The target is a PASTA domain-containing protein from Streptomyces, and the sequence shown may be one domain of it. The binder is a nanobody, a single antibody domain that reaches its target mainly through three loops, CDR1, CDR2 and CDR3. Both chains are numbered sequentially from their first residue. Everything here, structures and outcomes alike, is computed, not measured in any assay, so whether any of these designs really binds is unknown.

Target sequence: MMRVRGAAWSALVAALAVLATACGGSGDPDKADSTRKAAPVTGSAKPVPGRTDLMAFMKETADAGKGFSLKDATTLGRYIYPAAAKGYVVCFEKEVPDLAAVDLYAVPDKESCPARPGGKGPALRVPDLSGKQVEESLVEALVTGYGPKRVKVAEAGDPGRVIEPKPAAKWRVCAQKPRAGTVFDASDELRLQAAKKCP

Starting binder: QVQLQESGGGLVQPGGSLRLSCAASGSTYNIYSMGWYRQVPGKERELVATINYLDLELFADSARGRFTISRGNAKNTVYLQMNNLKPEDTAVYYCWSLIEGPYYKGTWGQGTQVTVSS

Here is the predicted structure of the unmutated complex.
Amino acid sequence: MMRVRGAAWSALVAALAVLATACGGSGDPDKADSTRKAAPVTGSAKPVPGRTDLMAFMKETADAGKGFSLKDATTLGRYIYPAAAKGYVVCFEKEVPDLAAVDLYAVPDKESCPARPGGKGPALRVPDLSGKQVEESLVEALVTGYGPKRVKVAEAGDPGRVIEPKPAAKWRVCAQKPRAGTVFDASDELRLQAAKKCP
Amino acid sequence: QVQLQESGGGLVQPGGSLRLSCAASGSTYNIYSMGWYRQVPGKERELVATINYLDLELFADSARGRFTISRGNAKNTVYLQMNNLKPEDTAVYYCWSLIEGPYYKGTWGQGTQVTVSS
């Protein structure tokens, strides 16, 4: 069912954690300072040292038959595009034993991990997508951190008429909202206006 | 549960072409994406190409322009057409699928060897 109608809230993940090699410590980062340690029953995320590649964690998780989620380690709440996982490092992991799964908290590999899950992320700017093909722009939007449900494509000159991206894949982005350089907010909708040839 | 069956690997001369196939079976109704990774012994598996449920394709820089990815009619088969193959494309190629749900479930195929040598 690769063609689910619309982007499902399908950043959701089901699988098992590989992380027998994960740190054996405990912590409870979702409501408190990461320096406070608690038994890893619920909500406990453990630091992952060494700036380990997110794709490597996903591979190990799949090899162990475990489920995983991909979460921004910061308050930015960015979507993490699974195909781009090579560009991320894992900051924290949280076992979810009831579902035989693990929550993976990551940041782009150019960023430092926050002290705890939900720490403040960097100030980011909306990329300039003008002139790019729609398909390239959609990939760049996902890599930036927009969830699939937050990226809309409309025909240029009719911004209220959202269109399916696939027939317009080779069209050019003529305008975008938010504008390039606007402070990035993962909760914003990114609207692209596209045409075969921009006016 | 998804099972992946790969085919199409083999030995080819530089400049040649191969077409890899991967068929998913089992509970395939929630496939989020399918694609190909490759691994040279002693190295990490690396992305070659993926296609997701929105038909968004992503290629490694080394594959862009030479490889194409596509899905079959039933959307549970993925193909990798590899053209202008080079010795550095020699690797085991693994099919990879992600099933969406409360958590992602990833499944690897068993791998198929591609060898490019004169």

In the starting model, CDR3 does most of the work. Binder Tyr103 lies among target residues Gly67, Phe68, Ser69, Val96, Leu99 and Ala101, and forms a hydrogen bond with target Asp103. Its neighbour Tyr104 pairs backbone to backbone with target Phe68 and covers Phe68, Leu70 and Pro82. Leu98 also rests on Phe68 and Pro82, while Trp96 sits against Ala62.

The other loops work around this centre. In CDR1, Tyr32 forms a hydrogen bond with target Tyr79 and touches Pro82. In CDR2, Leu56 meets target Leu138, Leu58 meets Ala83, and Asp55 forms a salt bridge with Lys166. From the framework, Tyr37 leans on target Met55, and Arg45 lies near Lys59, a residue of the same charge.

Each step below makes one or more substitutions in the reference, the best design up to that point. The starting design is the first reference.

### Step 1: Tyr32Thr + Asn52Ile + Tyr103Leu

With Tyr32Thr in CDR1, Asn52Ile in CDR2 and Tyr103Leu in CDR3, predicted affinity falls sharply, and the starting design remains the reference. Thr32 has no lasting contact with the target, so the hydrogen bond to Tyr79 and the contact with Pro82 both go. Ile52 does better than Asn52 did, settling on target Tyr81. Leu103 keeps only Phe68 and Ser69 from the long list that Tyr103 had, and loses the hydrogen bond to Asp103.

The modelled pose also moves, costing the Asp55 salt bridge and the contact between Trp96 and Ala62. A likely reason for the drop is that two tyrosines, each offering both a ring and a hydroxyl, give way to smaller side chains. The three changes came together, so their shares can't be separated.

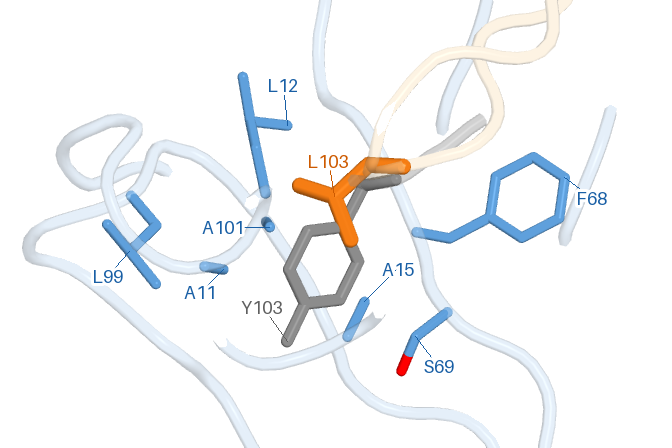
Tyr103Leu in close-up, with the old side chain in gray, the new one in orange and target residues, including Phe68, Ser69 and Leu99, in blue. Here and below, any dashes link polar atoms that lie close in one sampled model; a bond that most other predictions lack is treated as absent in the text.

### Step 2: Tyr104Val

Tyr104Val, a single substitution in CDR3, is far inferior to the reference by the score, and the starting design is kept. Tyr104 held the backbone pairing with target Phe68 and covered Phe68, Leu70 and Pro82. For Val104 the model settles on no reliable placement, so there are no new contacts to compare. Valine is much smaller than tyrosine and has no aromatic ring, which may leave this greasy patch poorly covered.

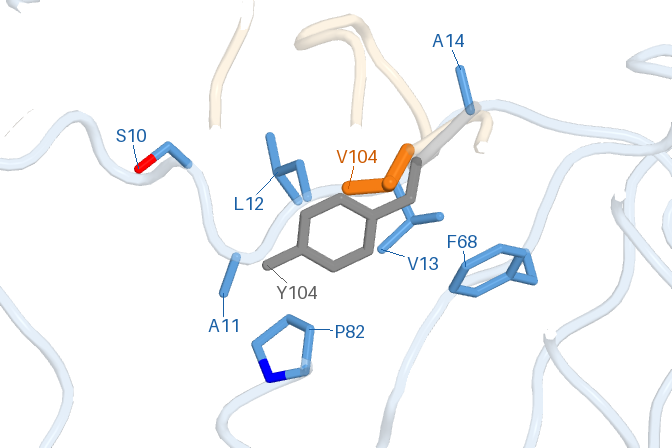
Tyr104Val, with the variant laid onto the earlier design's pose, near target Phe68 and Pro82.

### Step 3: Gly106Met

Gly106Met, near the end of CDR3, makes the modelled interaction stronger, and the design carrying it becomes the reference. Gly106 has no side chain and only grazed target Ala15, Ala62 and Phe68. Met106 lies against Met58, Lys59, Ala62 and Phe68. A long, nonpolar side chain plausibly suits this largely hydrophobic surface. The binder also takes up a different pose in this model, so the new contacts may not be the whole explanation.

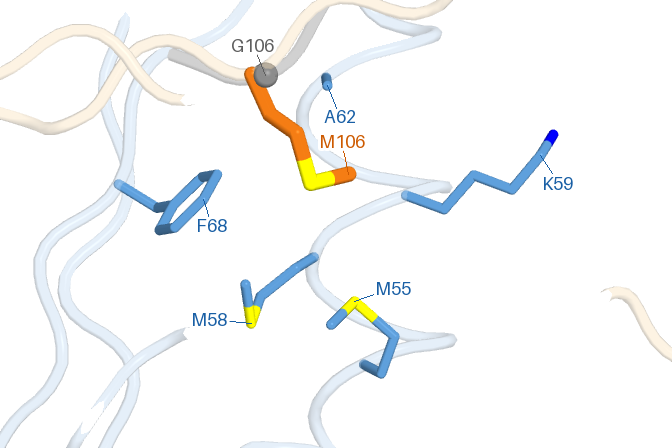
Gly106Met, with the old binder laid onto the new pose, beside target Met58, Lys59, Ala62 and Phe68.

### Step 4: Ser33Ile

Predicted affinity rises with Ser33Ile in CDR1, and Ile33 joins Met106 in the reference. Ser33 made no lasting contact with the target, whereas Ile33 reaches Tyr81 and Pro82. Exchanging a small polar side chain for a larger nonpolar one probably helps beside this tyrosine and proline, although the pose adjusts as well.

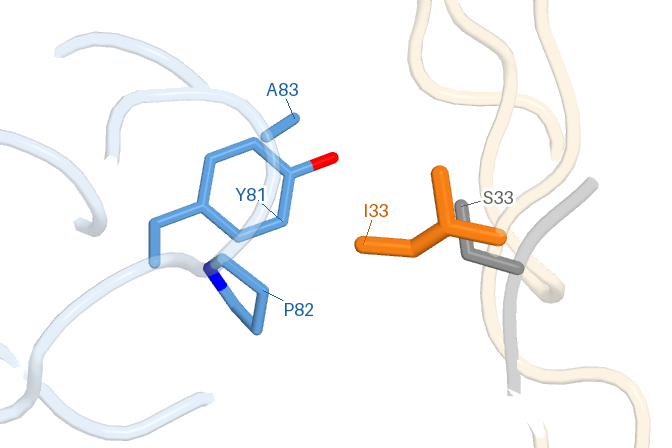
Ser33Ile in close-up, with target Tyr81, Pro82 and Ala83.

### Step 5: Pro102Arg

Pro102Arg in CDR3 leaves the score essentially level, so Pro102 stays in the reference. Neither side chain holds a lasting contact with the target, even though the pose shifts somewhat. A long, positively charged arginine that finds no partner would be expected to add little, which is consistent with the result.

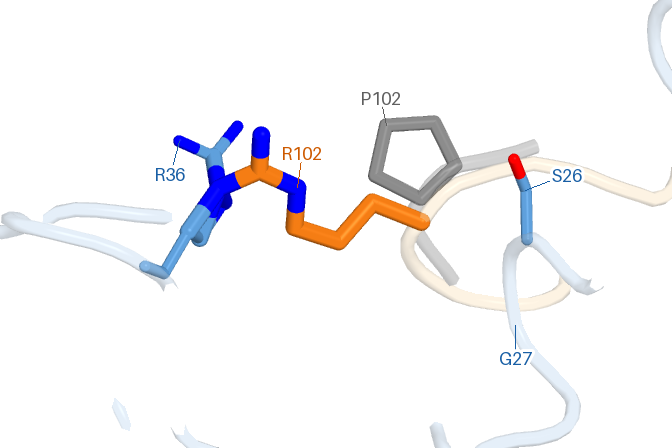
Pro102Arg, with the old binder laid onto the new pose, near target Ser26, Gly27 and Arg36.

### Step 6: Leu56Ile + Leu98Val + Pro102Arg

Together, Leu56Ile in CDR2 and Leu98Val and Pro102Arg in CDR3 are superior by the score, and all three enter the reference. Ile56 keeps target Leu138 and adds Leu142. Val98, shorter than leucine, gives up Phe68 and only brushes Pro82. Arg102 now lies along Leu99.

Elsewhere, Tyr32 gains Tyr81 and Trp96 gains Pro82 as the pose moves. Pro102Arg alone made no difference to the same reference in step 5, so it does not explain the gain by itself. The improvement needs Ile56, Val98 or some combination, and this step cannot say which.

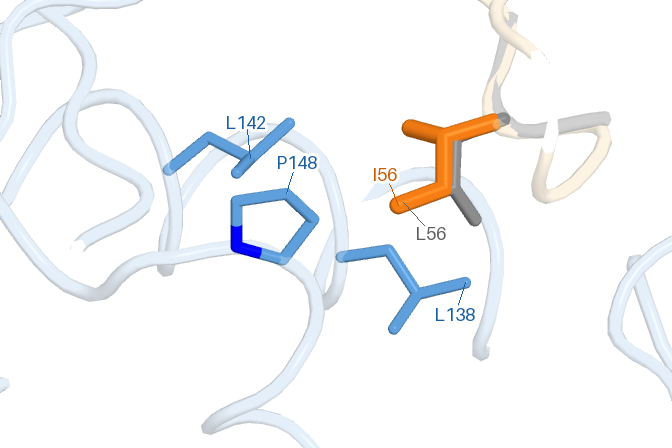
Leu56Ile, with the old binder laid onto the new pose, beside target Leu138, Leu142 and Pro148.

### Step 7: Tyr53Asp + Glu57Lys + Met106Glu

This trio, Tyr53Asp and Glu57Lys in CDR2 with Met106Glu in CDR3, brings no real change in predicted affinity, and the reference stands. Position 53 has no lasting target contact before or after, and position 57 merely grazes Val139 either way. Glu106 keeps Met58 and Phe68 but loses Lys59 and Ala62.

Glutamate is also a fairly long side chain, which may be why part of the methionine's contact survives. Because the three changes were made together, a small cost at one position could be hidden by a small gain at another.

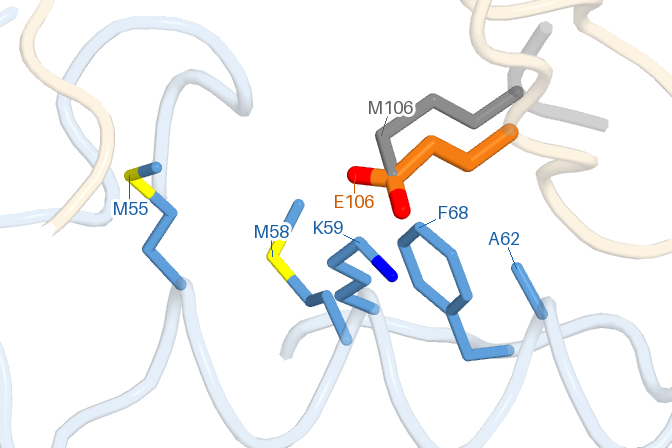
Met106Glu in close-up, with target Met58, Lys59, Ala62 and Phe68.

### Step 8: Ile51Pro

With Ile51Pro in CDR2, the modelled interaction gets weaker, and Ile51 is retained. Residue 51 does not touch the target in either model, so the effect must be indirect. Around it, Asn52 loses its hydrogen bond to target Tyr81, Ile56 loses Leu142 and Leu58 loses Ala83.

There are gains too: Tyr53 reaches Tyr81 and Leu142, and Tyr37 forms a hydrogen bond with the backbone of Ala83. Proline restricts the backbone, so it may disturb how the rest of the loop is presented.

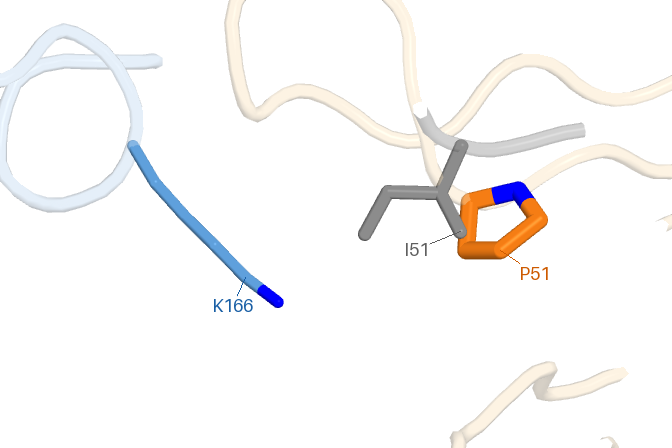
Ile51Pro in close-up, with target Lys166.

### Step 9: Arg102Met

Arg102Met in CDR3 is neither superior nor inferior by the score, and Arg102 remains. Arginine lay along target Leu99, while Met102 makes only light contact there. The pose shifts a little. The positive charge seems to matter little at this position, as Pro102Arg alone also suggested in step 5.

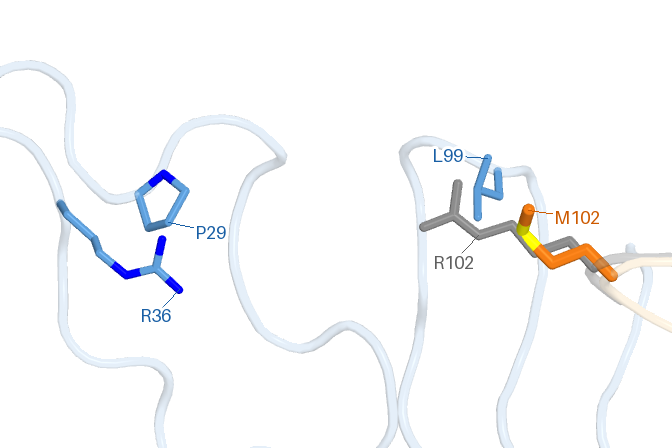
Arg102Met in close-up, with target Pro29, Arg36 and Leu99.

### Step 10: Tyr104Ile

Tyr104Ile in CDR3 lowers predicted affinity, and the reference keeps its tyrosine. Unlike Val104 in step 2, Ile104 has a readable pose. It preserves the backbone pairing with Phe68 and still covers Phe68 and Leu70, but it no longer reaches Pro82.

Nearby, Tyr37 loses Met55 and Trp96 loses Pro82. Since the backbone pairing survives, the missing aromatic ring is a reasonable suspect, and that reading also fits the valine result.

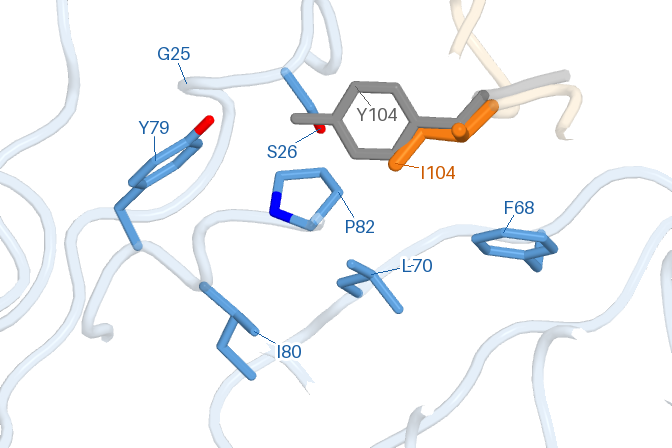
Tyr104Ile in close-up, with target Phe68, Leu70 and Pro82 among the residues drawn.

### Step 11: Ile51Asn

Ile51Asn, at the CDR2 position where proline was tried, scores on a par with the reference, which is left as it is. Neither isoleucine nor asparagine touches the target, and the pose changes only in ways that leave the listed contacts alone. A polar side chain appears to be tolerated here, which fits the idea that proline's trouble lay in its effect on the loop.

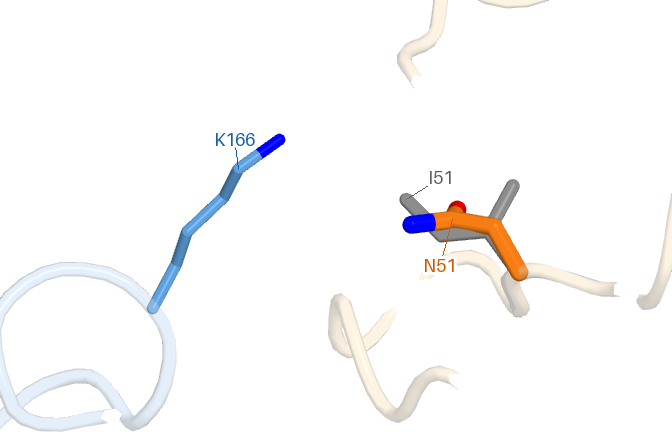
Ile51Asn in close-up, with target Lys166.

### Step 12: Leu54Phe + Glu100Arg + Gly101Tyr

Combining Leu54Phe in CDR2 with Glu100Arg and Gly101Tyr in CDR3 leaves predicted affinity about where it was, and none of the three is adopted. Phe54 lies on target Pro29 and Pro148, where Leu54 only grazed Pro148. Arg100 also reaches Pro29, in place of Glu100's slight touch on Gly25. Tyr101, like Gly101, finds no lasting partner.

Asn52 gains Tyr81, but Trp96 loses Pro82. The added contacts bring no net benefit, perhaps because they are offset by that loss, though the model does not settle the matter.

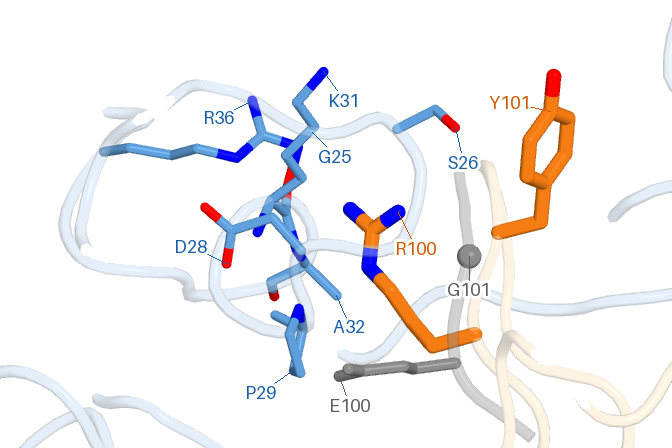
Glu100Arg and Gly101Tyr in close-up, with target Gly25, Asp28, Pro29 and Arg36 among the residues drawn.

### Step 13: Ile33Leu + Ile51Tyr + Val98Met

Ile33Leu in CDR1, Ile51Tyr in CDR2 and Val98Met in CDR3 together are far inferior by the score, so the reference is unchanged. Leu33 leaves Tyr81 and Pro82 and rests on Ala83 instead. Tyr51 has no lasting contact with the target, as with Ile51. Met98 actually gains contact, covering Phe68 and Pro82.

Meanwhile Tyr32 loses Tyr81, Thr50 loses Ala83 and Ile56 loses Leu142. Bulky Tyr51 may push CDR2 out of place, but with three changes at once this stays a guess.

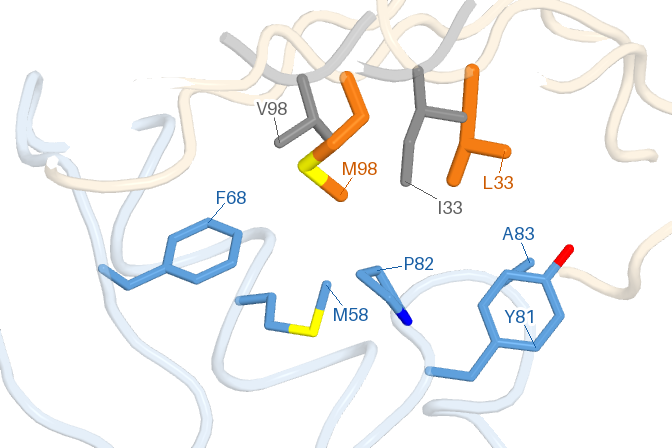
Ile33Leu and Val98Met in close-up, with target Phe68, Tyr81, Pro82 and Ala83 among the residues drawn.

### Step 14: Glu100His

Glu100His in CDR3 gives no meaningful difference in the modelled interaction, and Glu100 stays. Glutamate only skimmed target Gly25, and His100 only skims Gly27, Asp28 and Pro29. One light touch replaces another, so a level score is unsurprising.

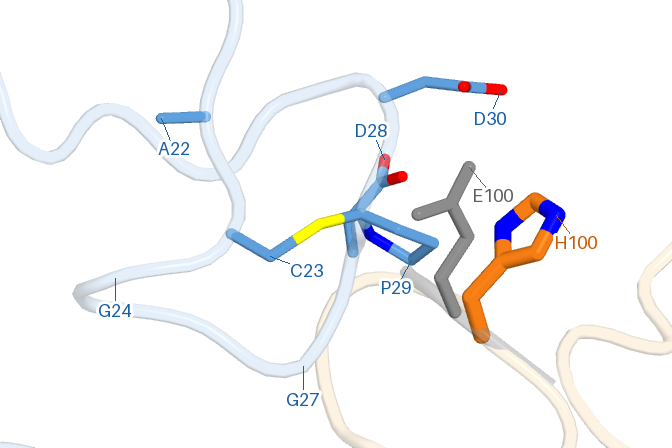
Glu100His in close-up, with target Gly24, Gly27, Asp28 and Pro29 among the residues drawn.

### Step 15: Leu54Ile + Glu100Asp + Tyr103Glu

With Leu54Ile in CDR2 and Glu100Asp and Tyr103Glu in CDR3, the modelled interaction weakens, and the reference holds. Ile54 and Asp100 lose the slight contacts their predecessors had with Pro148 and Gly25. Glu103 keeps Gly67 and Ala101 but loses Phe68, Ser69 and Leu99, along with the hydrogen bond to target Asp103.

Ile33 gains Ala83, which does not make up the difference. Glutamate has no ring and carries the same negative charge as Asp103, so it is probably a poor match here, though the blame can't be assigned to it alone.

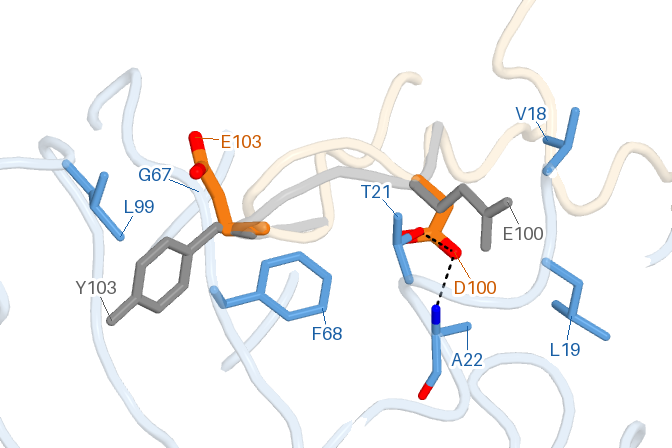
Tyr103Glu and Glu100Asp in close-up, with target Gly67, Phe68 and Leu99 among the residues drawn.

### Step 16: Glu57Lys

Glu57Lys in CDR2, now on its own, leaves the score practically unchanged, and Glu57 is kept. Both side chains only graze target Val139, although Ile33 gains Ala83 as the pose shifts. Reversing the charge has little predicted effect, plausibly because this side chain has so little contact with the target.

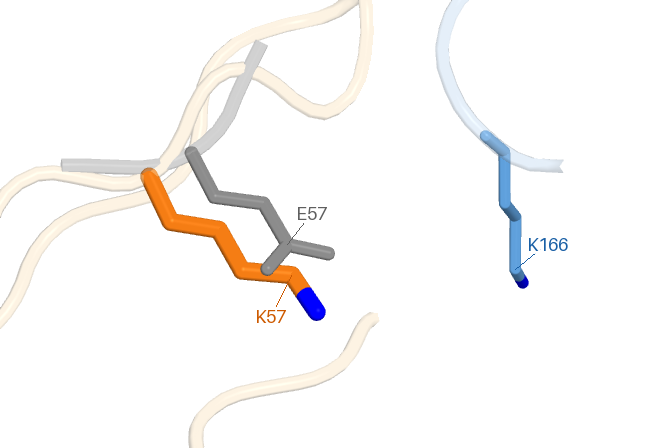
Glu57Lys in close-up, with target Lys166.

### The final design and what this target wants

The best design is the reference set in step 6, which carries Ser33Ile, Leu56Ile, Leu98Val, Pro102Arg and Gly106Met. Its predicted affinity is far above that of the starting design.

Final binder: QVQLQESGGGLVQPGGSLRLSCAASGSTYNIYIMGWYRQVPGKERELVATINYLDIELFADSARGRFTISRGNAKNTVYLQMNNLKPEDTAVYYCWSVIEGRYYKMTWGQGTQVTVSS

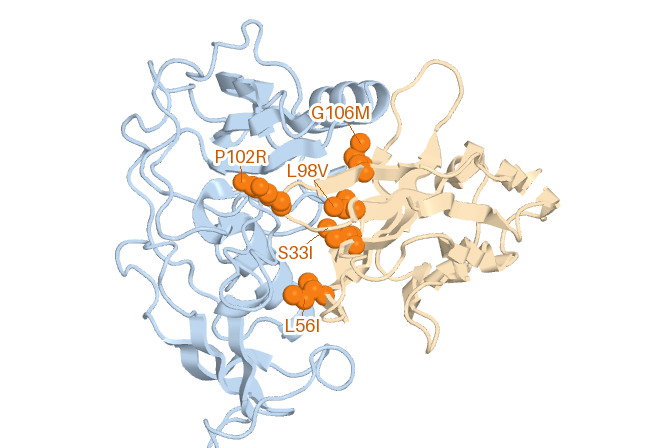
The whole final complex, with the target in pale blue, the binder in pale orange and the side chains that differ from the start as orange spheres.

The predictions favor a binder that covers the greasy surface around target Phe68, Leu70, Tyr81 and Pro82 and keeps a few well-placed polar contacts. Position 104 gives the clearest lesson: tyrosine is preferred, and both valine and isoleucine cost predicted affinity when tried alone. Tyrosine also looks right at 103, where it meets Phe68 and Leu99 and bonds to Asp103. Leucine and glutamate there both came with losses, but always alongside other changes. The same caution applies to Tyr32, which was replaced only once, in a group.

At 33, isoleucine beside Tyr81 and Pro82 is favored over serine; leucine appeared only in a losing group. At 106, methionine is favored over glycine, while glutamate passed without a clear penalty among other changes. Isoleucine at 56 and valine at 98 belong to a winning group, so their separate value is open.

Positions 57, 100 and 102 look permissive, since single substitutions there change little. Position 51 faces away from the target's contacts yet still matters: asparagine is tolerated, but proline is best avoided. Above all, the predictions advise against trading away the CDR3 tyrosines, and against counting new contacts as gains when others are lost nearby.